The target is a fasciclin domain-containing protein from an Acidimicrobiia bacterium.

Target sequence: MWEILDTCLELSKARDYVEQAGLQDLLDDIEAPMTLLAPTNDAFEQLEQSPGGSELLADDEQLRDLMERHILQGRVRSGELFADEELETFGGDVLAVDLENETIEDATVEAPDLEEGNGVVHAIDLVLLP

Starting nanobody, numbered sequentially along its chain: QVQLQESGGGLVQPGGSLRLSCAASGSGFRVLIMGWYRQVPGKERELVATIITESFTVFADSARGRFTISRGNAKNTVYLQMNNLKPEDTAVYYCWSLVRGGRQYETWGQGTQVTVSS

Modelled complex:
């Protein structure tokens, strides 16, 4: 499942932050498939360069909460991402979906439906801040 | 386009308090991060405080413990509560925001003067 994150160079920061947040086992669970809305390296770099951004990402509790906001339960393919105006995350947040423009909290899906093993990854161009 | 408008600046005695407000207005944008910078004439603009999430804020050392930062319910408004003000806090205070409107970009307010003097 998370071999996509290991081999996709544009998602290497997303992989590193998932691991730092202690969420790798959650995403590797073959009996509970998950979907990751994975911000690209550029998206994380923009946050890291913002005042306070690197401090937020270095705070373990904040990082875990942030990364859980990017996880959906189940195999959520792009057709389901844009089937309703809301998505509930593993962390319990509700993300707004713009069906007309196909955005999630104003993030654009740059590479949908990346699949390997038991999960789905969607590359997005924005870190989803609460 | 987004516009940031500060209010609440003015003249205050040392030890006094002020509350600055900044509102983002316009169409076609989402506020991602808000914060405050300040500038003393002849010096570079410096960060005072930023609020990244409702539960995560960062302060410059000079502000920590005296200032607090919060956002309004709609997330388009930021407040800076400044307590125990000192003459060295005298500056123009600028609202700053990272916004998303098709693309991410920074935007700045026009500034509000804070003067701490007897």
């Amino acid at each position: 499942m998370w071999e996509i994150l290991d081999t996709c160079l544009e998602l290497s920061k997303a992989r590193d932050y998932v691991e730092q947040a202690g969420l790798q086992d959650l995403l590797d669970d073959i009996e509970a498939p998950m979907t990751l809305l994975a911000p690209t390296n550029d998206a994380f770099e923009q946050l890291e360069q913002s005042p306070g951004g690197s401090e937020l990402l270095a705070d373990d509790e904040q990082l875990r909460d942030l990364m859980e906001r990017h996880i959906l339960q189940g195999r959520v393919r792009s057709g389901e991402l844009f089937a309703d105006e809301e998505l509930e995350t593993f962390g319990g947040d509700v993300l707004a979906v713009d069906l007309e423009n196909e955005t999630i909290e104003d993030a654009t899906v740059e590479a949908p439906d990346l699949e390997e093993g038991n999960g789905v990854v969607h590359a997005i161009d924005l870190v989803l801040l609460p | 386009q987004v516009q940031l408008q500060e209010s609440g600046g003015g003249l205050v005695q040392p030890g006094g308090s002020l509350r600055l407000s900044c509102a983002a207005s316009g169409s076609g944008f989402r506020v991602l991060i808000m914060g405050w910078y300040r500038q003393v004439p002849g010096k570079e603009r410096e960060l005072v405080a930023t609020i990244i999430t409702e539960s995560f804020t960062v302060f410059a050392d000079s502000a920590r413990g005296r200032f607090t930062i919060s956002r309004g319910n709609a997330k388009n408004t930021v407040y800076l509560q400044m307590n125990n003000l000192k003459p060295e806090d005298t500056a123009v205070y600028y609202c700053w925001s990272l916004v998303r409107g098709g693309r991410q970009y920074e935007t700045w307010g026009q500034g509000t003067q804070v003067t701490v003097s007897s």

Every structure and outcome below is a computed prediction rather than a measurement.

Scoring the first mutant, T53S/F56N, suggests far poorer predicted binding. Both positions lie in the binder's CDR2 loop, where Thr53 rests on target Pro130 and Phe56 lies across target Glu55, Leu56, Asp59 and Gln62. The mutant cannot be placed reliably on the target, so its contacts are unknown. Exchanging a broad aromatic ring for a small amide is a plausible cause, although the two swaps are not separated. The starting sequence remains the working design.

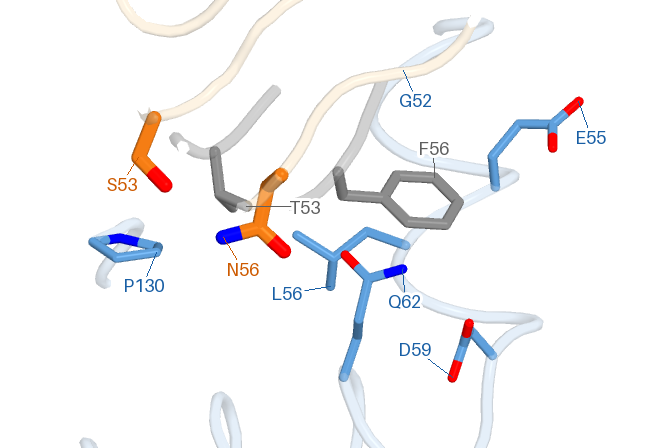
The F56N and T53S swaps, with old side chains in gray, new ones in orange, and target Glu55, Leu56, Asp59, Gln62 and Pro130 in blue. The close-ups each come from a single predicted structure, whose polar contacts are dashed; the text goes by what most predictions agree on, which may be fewer bonds.

Relative to the working design, G28A/V31I is expected to bind about the same. Neither CDR1 position holds a lasting contact with the target, before or after the added carbon. Neighbouring binder Leu32 settles against target Leu126 without evident benefit, and the swaps are set aside.

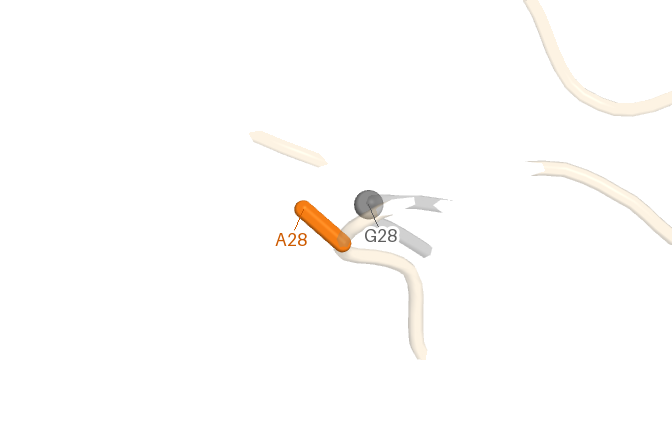
The G28A swap, with no target residue near enough to be drawn.

With R30K/I52V, the modelled interaction is essentially undisturbed. In CDR1, Lys30 preserves the arginine's positive charge and its salt bridge to target Glu105, and adds one to Asp106. In CDR2, the shorter Val52 stays on target Gly52 but trades Leu129 for Leu56, while binder Lys75 loses its hydrogen bond to the backbone of target Pro130. These changes appear to balance, and neither swap is kept.

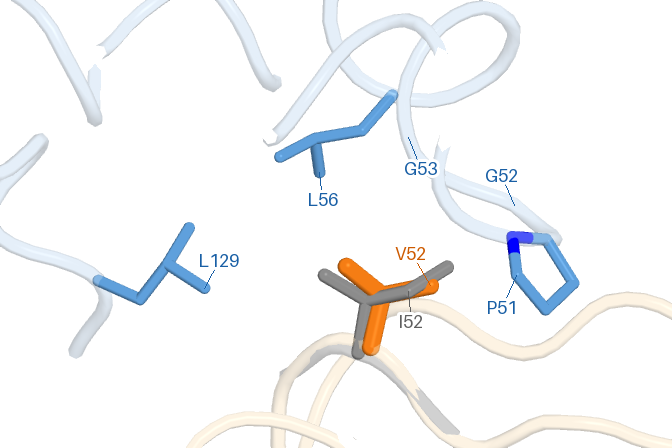
The I52V swap among target Pro51, Gly52, Gly53, Leu56 and Leu129.

Against the target, the L32Y/E54P mutant is predicted to perform better than the working design. In CDR1, Leu32 only grazes target Leu126 and Leu129, whereas Tyr32 packs against both and forms a hydrogen bond to the backbone of Val127. Tyrosine suits such a site, offering a ring to the leucines and a hydroxyl to the main chain. In CDR2, Pro54 brushes target Pro130, where Glu54 has no stable contact.

Elsewhere, binder Thr53 reaches target Leu56, and binder Arg71 replaces Lys75 in bonding to the Pro130 backbone. Binder Arg30 and Gln104 lose touch with target Glu105 and Leu126, respectively. This comparison alone cannot divide the credit, and both swaps enter the working design.

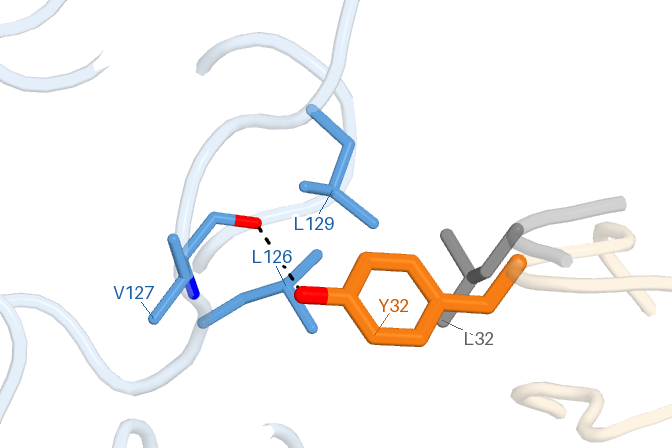
The L32Y swap beside target Leu126, Val127 and Leu129.

Evaluating I33S/F56Y points to much weaker predicted binding. Ile33 in CDR1 leans on target Leu129, but the small, polar Ser33 merely skims Ser50. Binder Tyr56 retains target Leu56 and Gln62 while losing Glu55, and several surrounding contacts rearrange. Either the missing hydrophobic bulk at position 33 or the added hydroxyl at position 56 could be responsible. Both swaps are dropped.

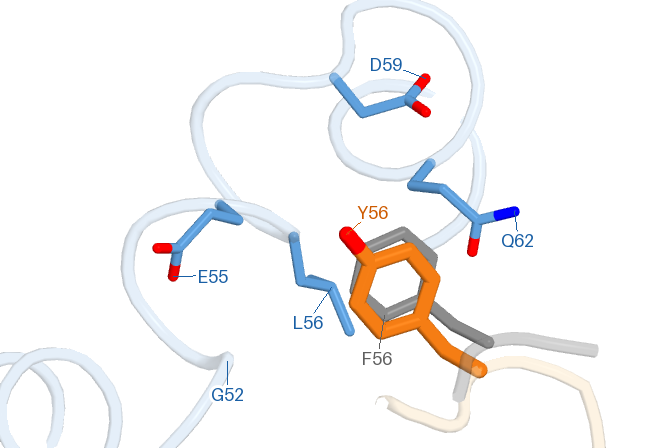
The F56Y swap with target Glu55, Leu56, Asp59 and Gln62.

Compared with the working design, Y32F is expected to bind worse. Binder Phe32 still covers target Leu126 and Leu129, but without a hydroxyl it cannot bond to the Val127 backbone. The contacts of binder Thr53 with target Leu56 and binder Arg71 with target Pro130 also lapse. Since only the hydroxyl is removed, its hydrogen bond probably contributes something that the ring cannot supply. Tyr32 stays.

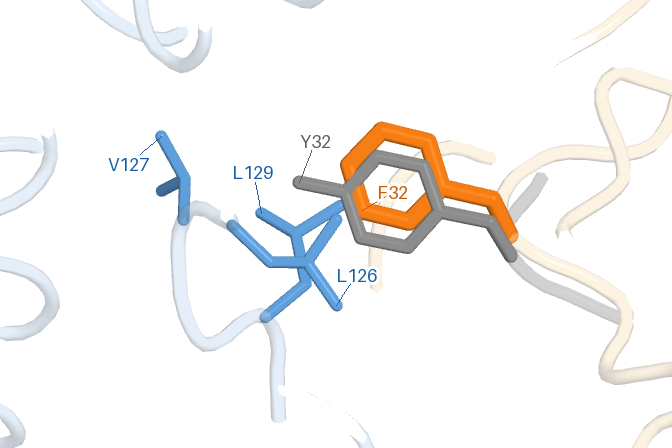
The Y32F swap next to target Leu126, Val127 and Leu129.

Under I52V alone, the computed interaction is largely unaffected. Shortened by one carbon, binder residue 52 keeps target Gly52 and no longer reaches Leu129, and binder Arg71 releases the backbone of target Pro130. Both lost contacts seem dispensable, the former perhaps because binder Tyr32 and Ile33 also cover Leu129. The working design keeps Ile52.

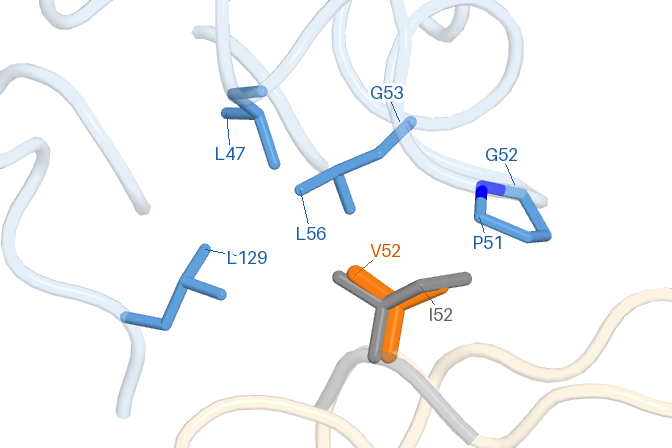
The I52V swap surrounded by target Leu47, Pro51, Gly52, Leu56 and Leu129.

The Q104L mutant is predicted to outperform the working design against the target. In CDR3, Gln104 touches target Gln46 and forms a hydrogen bond with it. Leu104 gives up that bond but stays against Gln46 and also reaches target Leu126, which binder Tyr32 already contacts. Burying more of this hydrophobic patch apparently outweighs a polar bond that water could equally provide. The gain comes even though binder Arg71 loses its bond to target Pro130, and Q104L is carried forward.

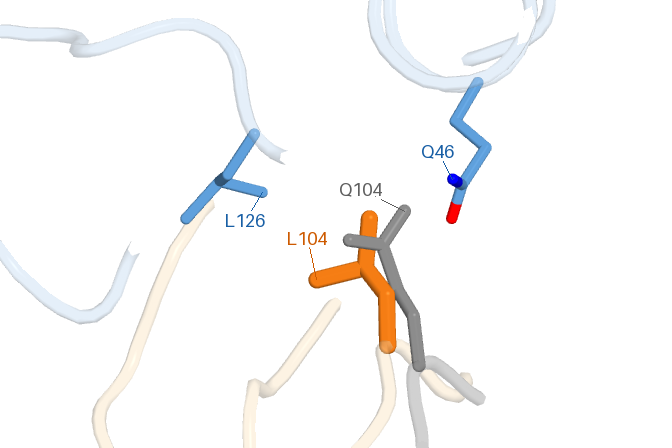
The Q104L swap with target Gln46 and Leu126.

Scoring R100P suggests little change in predicted binding. Arg100 in CDR3 forms a salt bridge with target Asp125 and lies against Asp106, bonding to its backbone. Pro100 makes neither polar interaction, and instead rests on target Asp106 and Leu126. New contacts from binder Arg30, Ser55 and Arg103 to target Glu105, Gln62 and Gln46, respectively, may help compensate. The swap is not adopted.

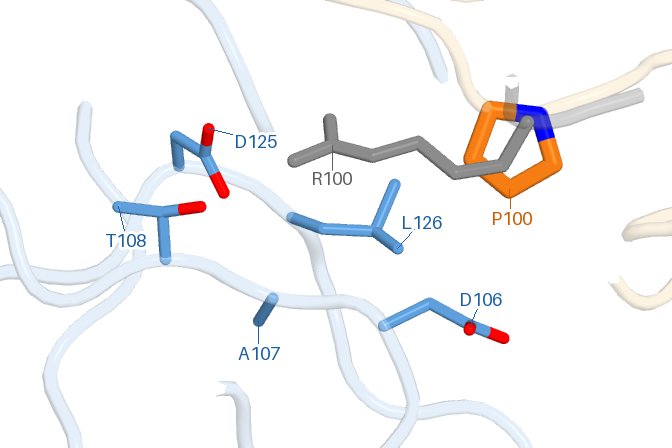
The R100P swap near target Asp106, Ala107, Thr108, Asp125 and Leu126.

Relative to the working design, R100H is predicted to bind less well. Binder His100 touches only target Leu126, giving up both the Asp125 salt bridge and all contact with Asp106. Because proline is tolerated here, loss of charge is unlikely to be the whole explanation. The difference may be that histidine also leaves Asp106 and brings no compensating contacts elsewhere. Arg100 is retained.

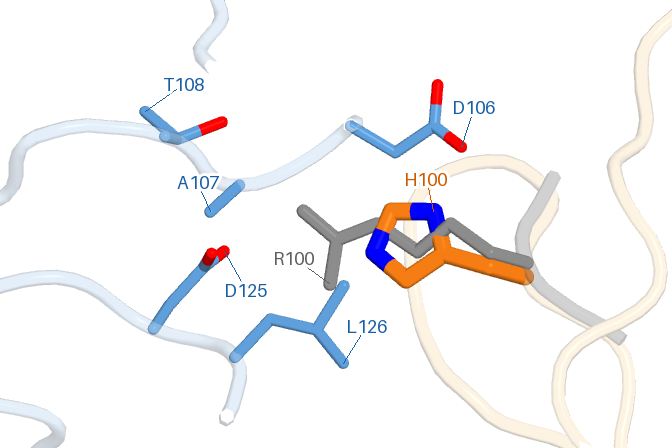
The R100H swap near target Asp106, Asp125 and Leu126.

The T50V swap leaves the modelled interaction about as strong as before. Thr50 in CDR2 sits against target Pro51 and forms a hydrogen bond to its backbone. Valine, similar in shape but lacking the hydroxyl, keeps only the packing, while binder Ser55 gains a hydrogen bond to target Gln62. Fit against the proline may therefore matter more than polarity. The working design is unchanged.

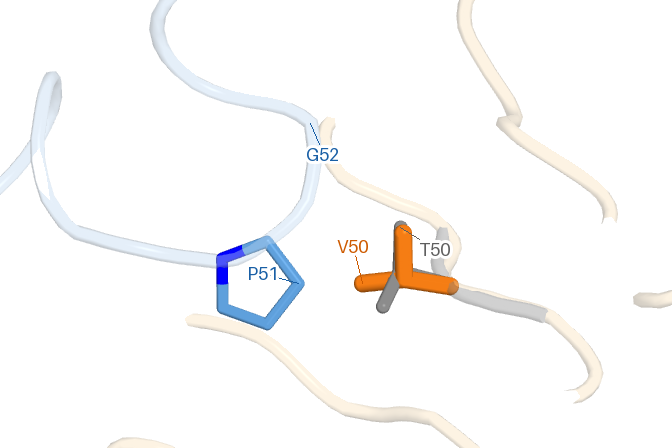
The T50V swap beside target Pro51 and Gly52.

Against the target, I52V/G102R is expected to perform on par with the working design. Binder Val52 again holds target Gly52 and loses Leu129. Position 102 in CDR3 makes no persistent contact as either glycine or arginine, so the added charge appears to find no partner on this acidic protein. Neither swap is carried forward.

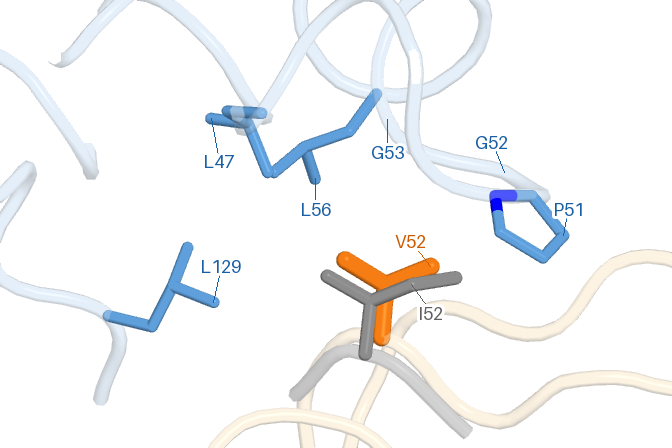
The I52V swap with target Pro51, Gly52, Leu56 and Leu129.

Assessing F56L indicates a large fall in predicted binding. Binder Phe56 spans target Glu55, Leu56, Asp59 and Gln62, a mostly helical stretch, whereas the leucine reaches only target Leu56. Binder Thr53 also loses its hold on that residue. This single swap isolates position 56 and implies that hydrophobicity is insufficient there, with the broad, flat ring probably needed to cover the surface. Phe56 stays.

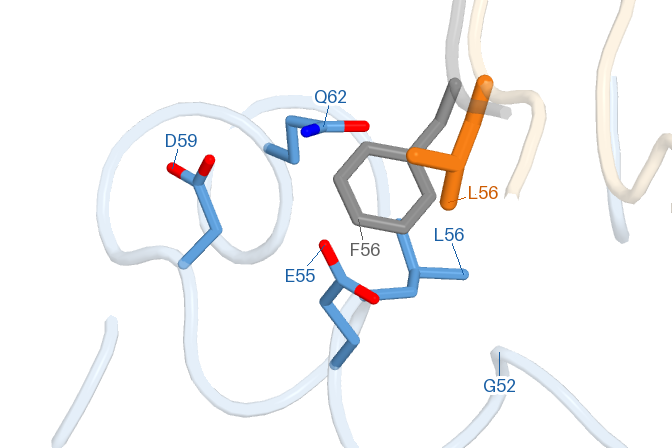
The F56L swap facing target Glu55, Leu56, Asp59 and Gln62.

Compared with the working design, I52F/F56R is expected to bind far worse. Binder Phe52 leaves target Leu129 and spreads over target Leu47, Gly52, Gly53 and Leu56. Binder Arg56 gains a salt bridge to target Asp65 but loses Glu55 and Asp59. Binder Tyr37 takes over from Thr50 in packing against target Pro51, and binder Thr53 leaves target Leu56. Losing the ring at position 56 could account for the decline, so the effect of Phe52 remains unresolved. Both swaps are discarded.

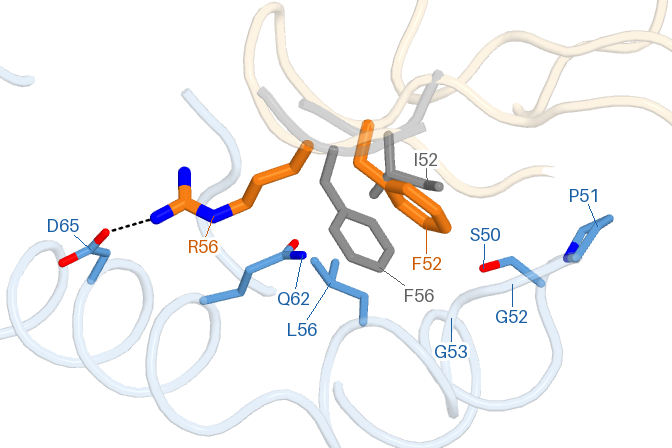
The I52F and F56R swaps among target Pro51, Gly52, Gly53, Leu56, Gln62 and Asp65.

Owing to I33M/L104G, the computed interaction is undermined. Binder Met33 lies against target Ser50 instead of Leu129, and Gly104, having no side chain, forfeits the leucine's contacts with target Gln46 and Leu126. Each swap withdraws packing from the target's pair of leucines, which plausibly explains the loss, though their shares are unknown. Ile33 and Leu104 remain.

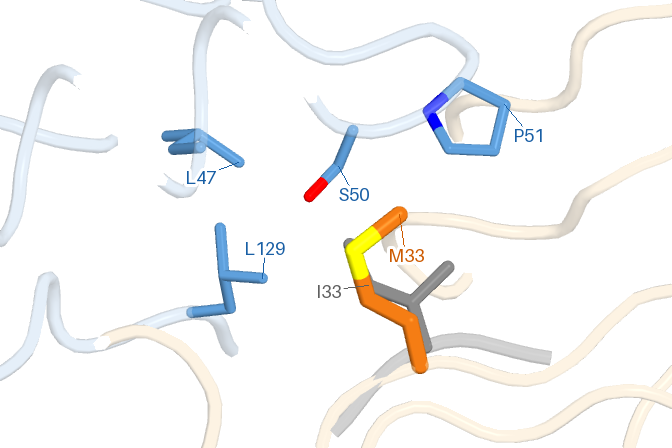
The I33M swap near target Leu47, Ser50, Pro51 and Leu129.

The R30A/I52T mutant is predicted to perform about as well as the working design. Binder Ala30 still touches target Asp106 but lacks the arginine's salt bridge to it, and binder Thr52 keeps target Leu129 while leaving Gly52. Binder Thr50 loses its bond to target Pro51, binder Arg71 regains its bond to Pro130, and binder Arg103 and the Leu104 backbone engage target Gln46. The charge at position 30 seems expendable in this setting, but neither swap is kept.

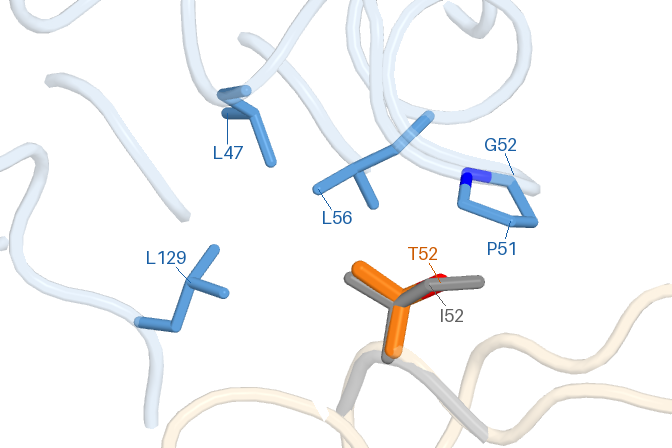
The I52T swap among target Pro51, Gly52, Leu56 and Leu129.

Scoring F56R/V58T suggests much poorer predicted binding. Binder Arg56 still lies along target Glu55, Leu56 and Gln62, and now forms a salt bridge with Asp59. In CDR2, Thr58 only grazes target Gly52, against which Val58 packs, and binder Thr53 loses target Leu56. A flexible, charged chain seems a poor substitute for the ring even when it finds an acidic partner, although V58T may share the blame. The swaps are rejected.

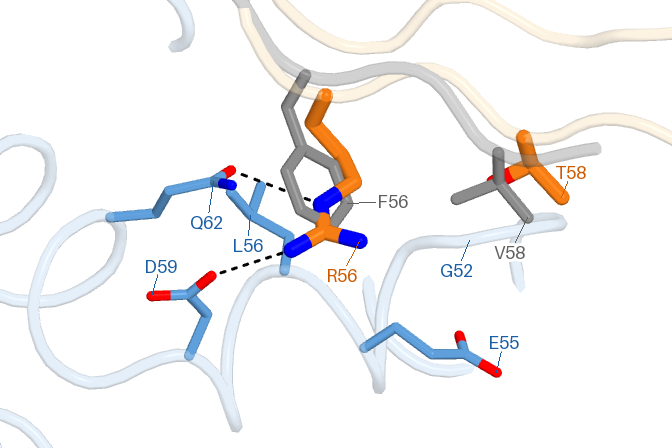
The F56R and V58T swaps with target Gly52, Glu55, Leu56, Asp59 and Gln62.

The best design overall carries L32Y/E54P/Q104L and is predicted to bind better than the starting nanobody, with a confidently modelled interface.

Final sequence: QVQLQESGGGLVQPGGSLRLSCAASGSGFRVYIMGWYRQVPGKERELVATIITPSFTVFADSARGRFTISRGNAKNTVYLQMNNLKPEDTAVYYCWSLVRGGRLYETWGQGTQVTVSS

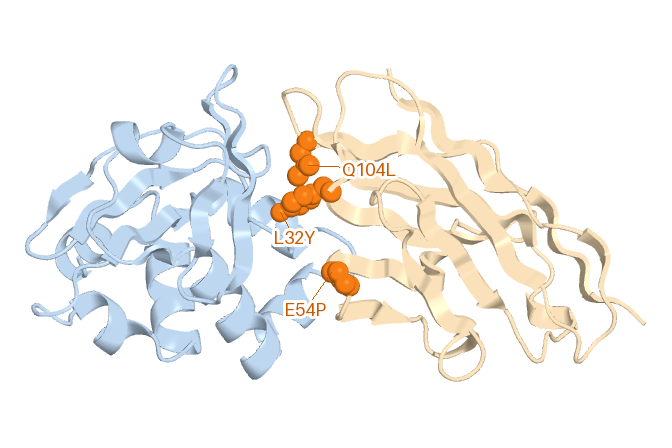
The whole final complex, with the target in pale blue, the binder in pale orange, and the side chains changed by L32Y/E54P/Q104L as orange spheres.

The predictions favor a binder that covers two regions of this target. The loop bearing target Leu126 and Leu129 is best met by tyrosine at binder position 32, whose hydroxyl reaches the Val127 backbone, together with leucine at 104 and probably isoleucine at 33. The surface from target Glu55 to Gln62 calls for phenylalanine at binder position 56, since every mutant that replaces it fares far worse, although only leucine is tested alone. Binder Leu47, Thr50, Ile52, Val58 and Trp96 add packing around target Pro51 and Gly52.

There is more latitude at binder positions 50 and 52, which accept small branched side chains, and at 30, which appears not to need a charge. Position 100 accepts arginine or proline, both of which stay against target Asp106, but histidine is disfavored. Above all, the predictions argue against removing the Tyr32 hydroxyl, uncovering the target's paired leucines, or giving up the Phe56 ring for a smaller side chain or a new salt bridge.